A tyrosine on one of the target's helices sat in the thick of this binding site, its aromatic ring surrounded by side chains from a nanobody. The target was a stress-response A/B barrel domain-containing protein from Hyphomicrobiales, possibly just one domain of it. Every structure and binding effect described here was computed, and none was measured.

The target sequence: MQHMAVFNLRYAPESSEEASFIKTIEYLGTLQGVKNYKVWRQTGAQADFAFAISMEFETVADFRSYMLNEDHLNFAYDKWYPHIRNSMDINLEEMTDKEVGRP

The starting nanobody: QVQLQESGGGLVQAGGSLRLSCAASGNTFNIVASGWYRQAPGKERELVAGIFRGGITIYADSVKGRFTISRDNAKNTVYLQMNSLKPEDTAVYYCAVVREDAVIPGLYYFYWGQGTQVTVSS

Backbone model:
């Protein structure tokens, strides 16, 4: 399954605080069960969120373990929460060939 | 919009106690997390304690056993009971809340109070 968070920071675009935060969140890619971790910049005009992170988990159980992991919770409160203006969690599973009409 | 008002700060001797309050007003339905942070001069703002909807709590190691976070949902108020205060607890204490959007699941808004000063004399 795919987990994404799209977010806006409390800092001006291209500020040193923005760059520091983007570097800090690389930590999330090192947590247990996280695969294919990426940090994204929004390039669309009139988009509601400037940045995203994405990660993958083999199973829903692995994702639940990540969400409840002490290291994740501590990071979320200590390093994420203070810097975020707003965010949206997006949790996805790939649709099957049958569901999308592929033979 | 959510407005947060902290109260209960002040000057206290080492070993003393204080109770901080954070009253939320405005669009306060669907608050999913609340917390207390502190910032001493020349230092970064740091987590003190958090409380999730459902009652799960988290504490910084430096305050475990001395501080207790609690919530009164009827009053939209979060408390921080601070016991056995030390001079290193001196800081401005900030309340923070996370509100989930009423319509769009997973969309979160983050709000901060203006802060209340706590000064612990030796």
């Amino acid at each position: 399954m795919q987990h994404m968070a799209v977010f806006n920071l409390r800092y001006a675009p291209e500020s040193s605080e923005e760059a520091s935060f983007i570097k800090t969140i690389e930590y999330l890619g090192t947590l247990q069960g996280v695969k294919n971790y990426k940090v994204w910049r929004q390039t669309g005009a009139q988009a509601d969120f400037a940045f995203a992170i994405s990660m993958e988990f083999e199973t829903v159980a692995d994702f639940r373990s990540y969400m409840l992991n002490e290291d994740h919770l501590n990071f979320a409160y200590d390093k994420w929460y203070p810097h975020i203006r707003n965010s949206m969690d997006i949790n996805l599973e790939e649709m099957t060939d049958k569901e999308v009409g592929r033979p | 919009q959510v407005q947060l008002q902290e109260s209960g700060g002040g000057l206290v001797q080492a070993g003393g106690s204080l109770r901080l309050s954070c009253a939320a007003s405005g669009n306060t339905f669907n608050i999913v997390a609340s917390g207390w942070y502190r910032q001493a001069p020349g230092k970064e703002r740091e987590l003190v304690a958090g409380i999730f909807r459902g009652g799960i709590t988290i504490y910084a190691d430096s305050v475990k056993g001395r501080f207790t976070i609690s919530r009164d949902n009827a009053k939209n108020t979060v408390y921080l009971q601070m016991n056995s205060l030390k001079p290193e607890d001196t800081a401005v204490y900030y309340c923070a809340v996370v509100r989930e959007d009423a319509v769009i699941p997973g969309l979160y808004y983050f709000y901060w109070g203006q802060g209340t000063q706590v000064t612990v004399s030796s």

That tyrosine was Tyr77, numbering sequentially along each chain rather than by an antibody scheme. The nanobody's framework and CDR2 loop rested against it, while CDR3 ran along the target strand from Arg85 to Asp89. Each mutant was compared with the reference, the best design up to that point, and its swaps were kept only if it did better.

The first mutant changed the binder's tyrosine 109 to phenylalanine, at a CDR3 position lying against the target's Asn86. The modelled interface held steady. Phe109 made the same contact, suggesting that the hydroxyl contributed little.

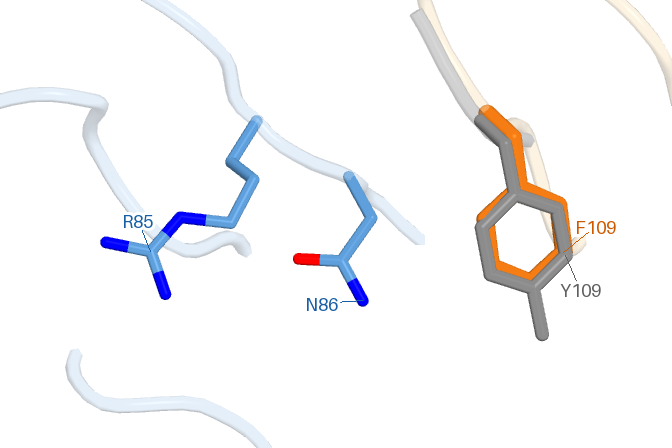
Tyrosine 109 to phenylalanine beside Arg85 and Asn86, with the old side chain gray, the new one orange and target residues blue. Throughout, dashed lines are the polar contacts of just the one model drawn; the description keeps to bonds found in a majority of the models.

Also in CDR3, leucine 107 was swapped to aspartate. The leucine had nestled against the target's Phe49 and Met88. The modelled interface deteriorated sharply, and the nanobody could no longer be placed reliably. A charged group probably paid heavily for giving up water beside such greasy neighbours.

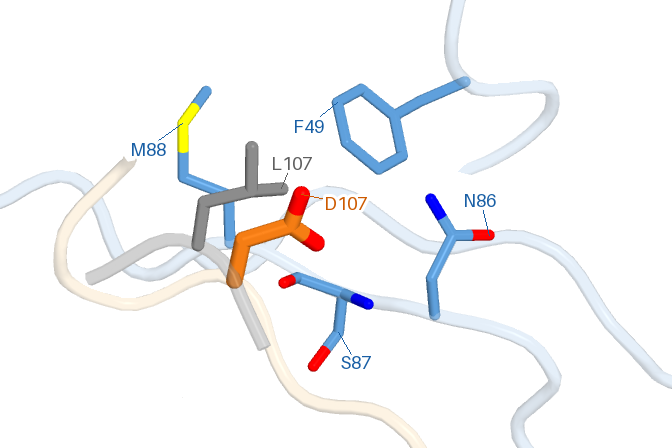
Leucine 107 to aspartate, with the target's Phe49, Asn86, Ser87 and Met88.

In CDR2, isoleucine 58 became aspartate, where the old side chain had touched Leu73, Asn74 and Tyr77 on the target's helix. This swap made the modelled interface deteriorate and left the binding arrangement uncertain. Aspartate likely offered too little nonpolar surface for the leucine and the tyrosine ring.

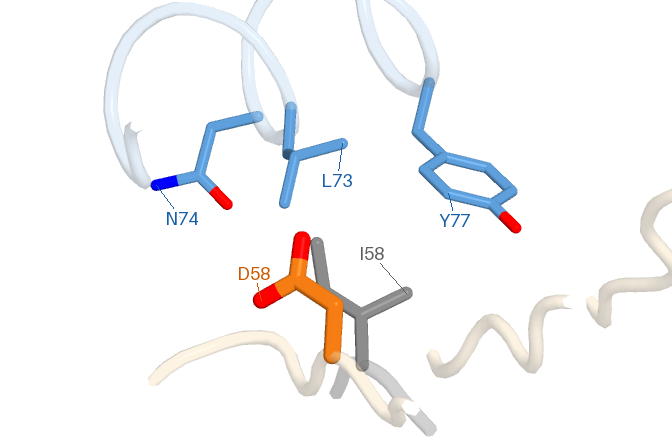
Isoleucine 58 to aspartate, facing the target's Leu73, Asn74 and Tyr77.

Valine 97 to isoleucine enlarged a CDR3 residue with no lasting hold on the target. The modelled interface was essentially unchanged. Ile97 made no steady contact either, and a new hydrogen bond from the binder's Ile51 backbone to the target's Tyr77 brought no evident benefit.

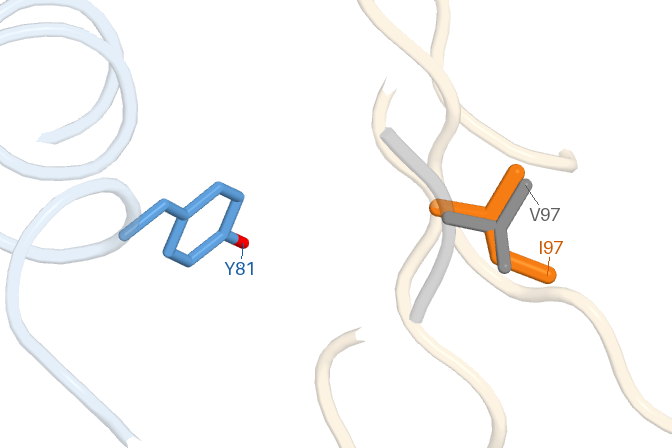
Valine 97 to isoleucine, near the target's Tyr81.

The next mutant combined phenylalanine 52 to tyrosine with phenylalanine 110 to tyrosine. In CDR2, Phe52 had leaned on the target's Leu73 and Tyr77. In CDR3, Phe110 had packed against Tyr81, Ile84, Arg85 and Asn86, its backbone hydrogen-bonding to Arg10 and Arg85. The modelled interface improved, and this mutant became the reference.

Tyr52 only grazed Tyr77. Tyr110 lost the backbone bond to Arg85 but kept the other contacts and added hydrogen bonds to the target's Trp80 and Ser87. A hydroxyl finding polar partners around an already packed ring was a plausible explanation, although neither swap was tested alone.

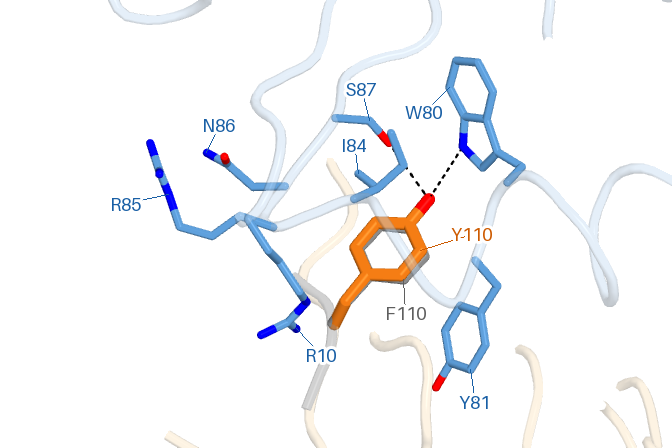
Phenylalanine 110 to tyrosine, among target residues including Arg10, Trp80, Tyr81, Ile84 and Ser87.

In CDR1, serine 34 to threonine added a methyl group to a residue that just brushed the target's Tyr77. The modelled interface stayed level. Thr34 was equally peripheral, and the binder's Tyr110 lost its bond to Trp80 without apparent cost, so that bond may not have been essential.

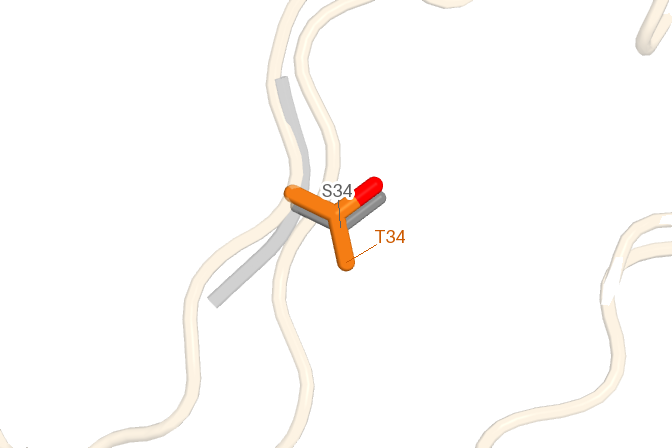
Serine 34 to threonine, with no target residue close enough to draw.

Arginine 53 to leucine removed a charge from a CDR2 position with no regular target partner. This made no real difference to the modelled interface. Leucine found no partner either, which probably explained the indifference.

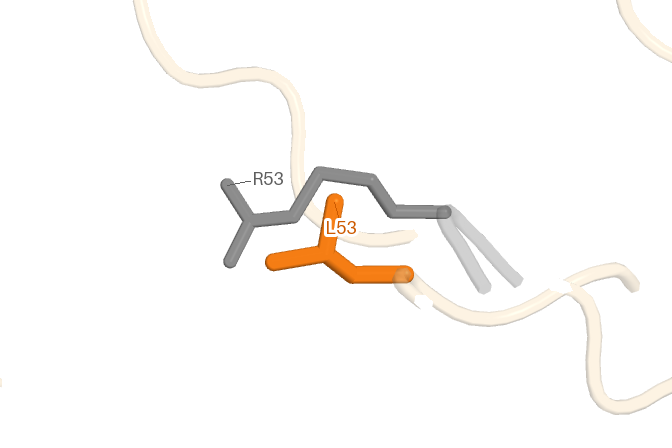
Arginine 53 to leucine, too far from the target for any of its residues to appear.

Leucine 107, which in this reference rested on the target's Met88, was then changed to serine. The modelled interface deteriorated. Ser107 still reached Met88, and the binder's Tyr109 picked up contact with Asn86, but a small polar side chain presumably covered the methionine poorly. Like aspartate, it lacked leucine's hydrophobic bulk.

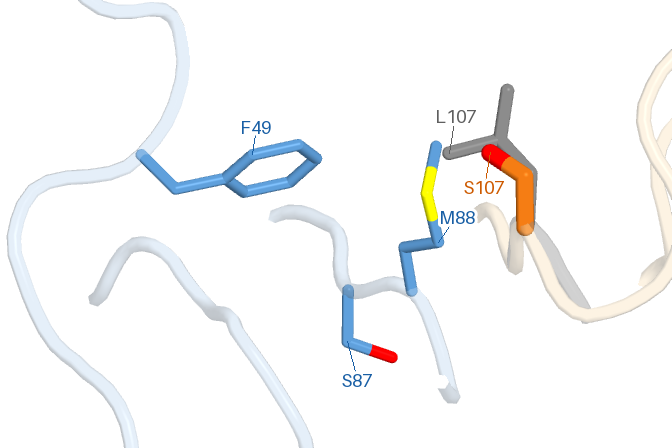
Leucine 107 to serine, with the target's Phe49, Ser87 and Met88.

Glycine 106 to asparagine came paired with tyrosine 110 to arginine. Gly106 had hydrogen-bonded backbone to backbone with the target's Asp89, and Tyr110 had sat among Trp80, Tyr81 and the strand residues. The deterioration in the modelled interface was large, and no trustworthy binding arrangement emerged. Asparagine may have strained the loop, or arginine may have been a poor replacement for the ring, bringing positive charge near the target's Arg10 and Arg85. The mutant could not separate these possibilities.

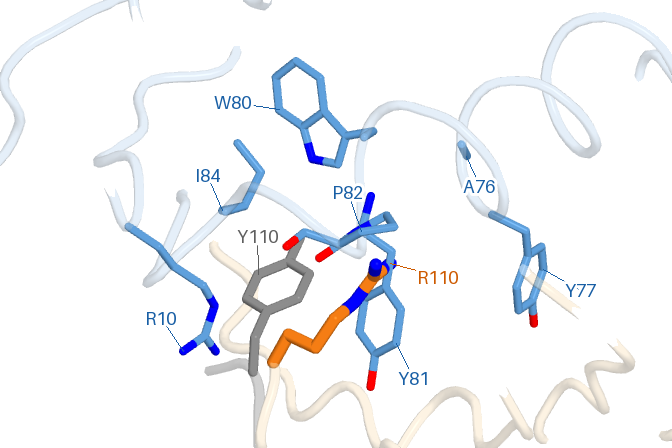
Tyrosine 110 to arginine, laid onto the earlier design's pose, with target residues including Arg10, Tyr77, Trp80 and Tyr81.

Isoleucine 58, now touching the target's Asn74 and Tyr77, was swapped to tyrosine. Here the modelled interface deteriorated severely. Tyr58 kept Asn74 but lost Tyr77. Taken with the aspartate result, this suggested a spot suited to a compact hydrophobic side chain, with neither a charge nor a long, rigid ring fitting well.

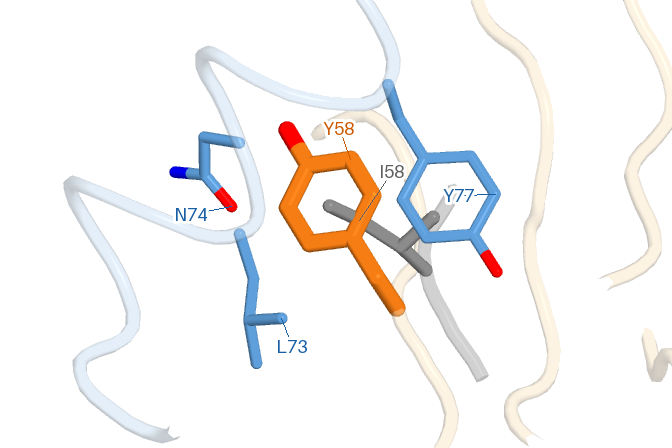
Isoleucine 58 to tyrosine, beside the target's Leu73, Asn74 and Tyr77.

Valine 98 to alanine trimmed a CDR3 side chain that lay against the target's Tyr81. With that swap, the modelled interface deteriorated. Ala98 had no steady contact, and the binder's Tyr110 lost both its Trp80 bond and its packing on Arg85. Valine may therefore have helped seat Tyr110 as well as covering Tyr81.

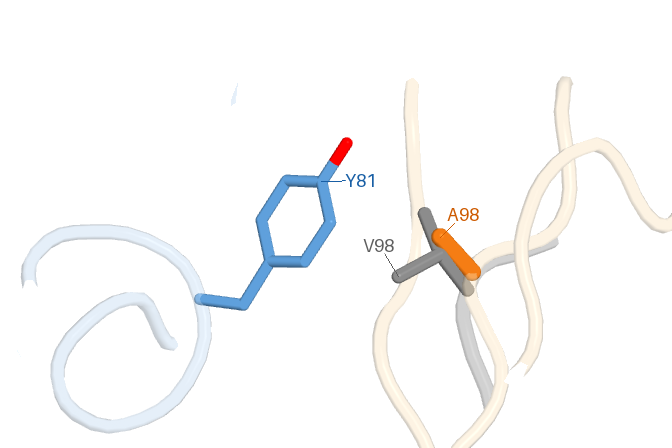
Valine 98 to alanine, next to the target's Tyr81.

Another mutant returned tyrosine 52 to phenylalanine and changed leucine 107 to phenylalanine. The old residues had skimmed the target's Tyr77 and packed against Met88, respectively. The modelled interface deteriorated markedly. Phe52 lightly touched Tyr77 and Tyr81, while Phe107 reached both Phe49 and Met88. These contacts did not explain the decline, and neither swap could be singled out.

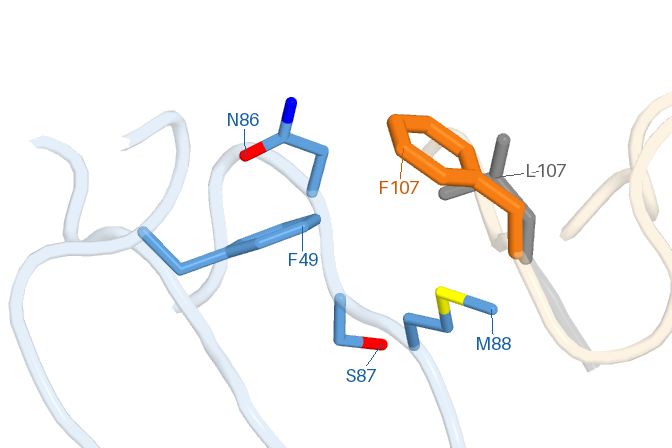
Leucine 107 to phenylalanine, with the target's Phe49, Asn86, Ser87 and Met88.

Glycine 55 to valine put a branched side chain at a CDR2 position that made no consistent contact with the target. The modelled interface improved, making this the new reference. Val55 also stayed clear of the target, but the binder's Tyr52 now packed on Leu68, and its framework Arg45 hydrogen-bonded to the backbone of Pro82. Meanwhile, Leu107 slipped off Met88 and Tyr110 off Arg85. The benefit was probably indirect, perhaps from valine restricting the loop's shape.

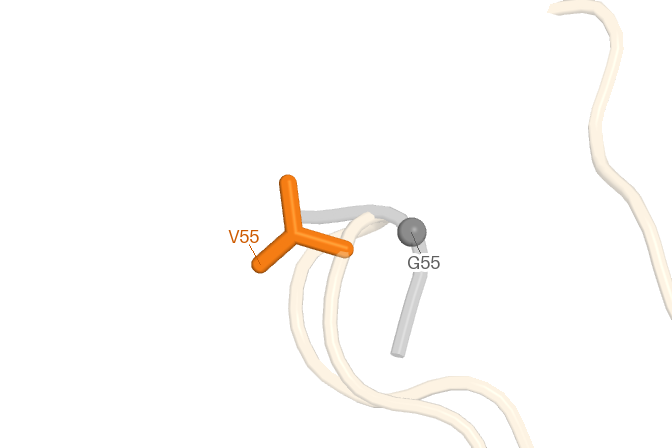
Glycine 55 to valine, with no target residue within drawing range.

Arginine 53 to leucine was tried on this reference too, where the arginine still lacked a steady partner. The modelled interface neither improved nor deteriorated appreciably. Leu53 remained out of contact. The binder's Tyr110 regained Arg85 while its Ile56 lost Leu73, shifts that may have offset each other.

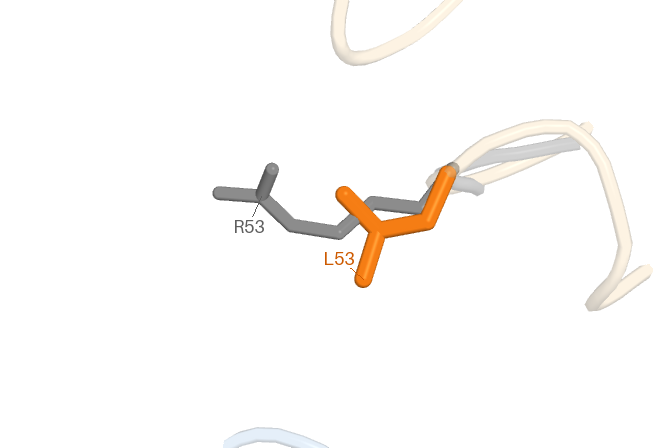
Arginine 53 to leucine in the Val55 design, with no target residue near enough to show.

Serine 34 to threonine was also repeated, with the serine's backbone now hydrogen-bonded to the target's Tyr77. Little changed in the modelled interface overall. Thr34 kept the bond, as expected for one made by the main chain. Elsewhere in the binder, Leu107 recovered Met88, Ile58 lost contact with Leu73, and Tyr110 lost its backbone bond to Arg10.

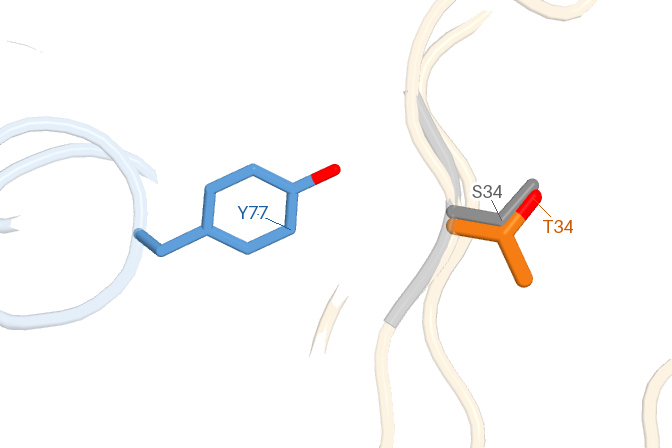
Serine 34 to threonine, beside the target's Tyr77.

In CDR3, arginine 99 to asparagine replaced a long, charged residue that had no stable target contact. An improvement in the modelled interface followed, and the swap was kept. Asn99 did not engage the target either. However, the binder's Tyr109 packed against Asn86 and Tyr110 regained its packing and backbone bond with Arg85, while Arg45 let go of Pro82. The shorter, neutral residue may have let CDR3 settle more closely along the strand.

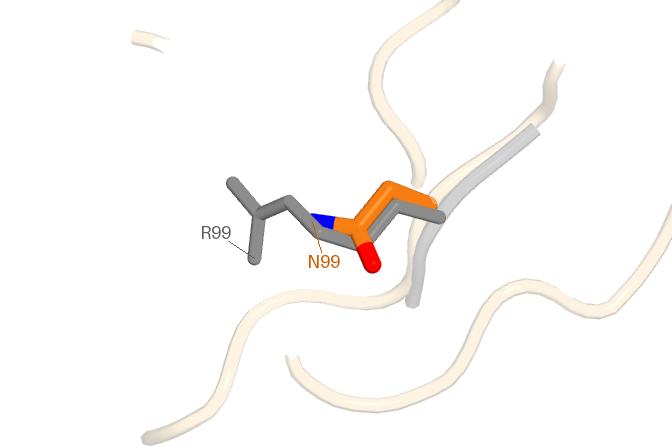
Arginine 99 to asparagine, with no target residue close enough to include.

That mutant was the best design overall, carrying Tyr52, Val55, Asn99 and Tyr110. Its modelled interface was greatly improved over the start and was predicted with confidence.

The final nanobody: QVQLQESGGGLVQAGGSLRLSCAASGNTFNIVASGWYRQAPGKERELVAGIYRGVITIYADSVKGRFTISRDNAKNTVYLQMNSLKPEDTAVYYCAVVNEDAVIPGLYYYYWGQGTQVTVSS

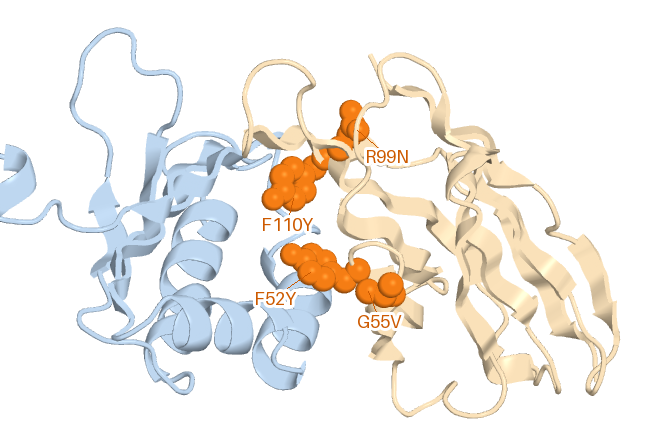
The whole final complex, with the target pale blue, the binder pale orange and side chains that differ from the start as orange spheres.

On the target's helical side, the predictions favored surrounding Tyr77 with the binder's Tyr37, Leu47 and a compact hydrophobic residue at 58, plus backbone hydrogen bonds from positions 34, 51 and 52. The binder's Tyr52 and Ile56 covered Leu68 and Leu73, its Val98 met Tyr81, and its Tyr37 and Trp112 met Pro82.

Along the target's strand, they favored backbone pairing of binder positions 106, 108 and 110 with Asp89, Ser87 and Arg85. The best design had an aromatic ring at 110 whose hydroxyl could reach Trp80 and Ser87, Ile104 against Met88, and leucine at 107, even though its contacts came and went. Away from direct contact, valine was preferred over glycine at 55 and asparagine over arginine at 99, while the swaps at 34, 53, 97 and 109 mattered little.

The predictions argued against aspartate or tyrosine at 58, aspartate or serine at 107, and shrinking 98 to alanine. Asn106 with Arg110, and Phe52 with Phe107, were disfavored as pairs, with the individual swaps' shares unresolved.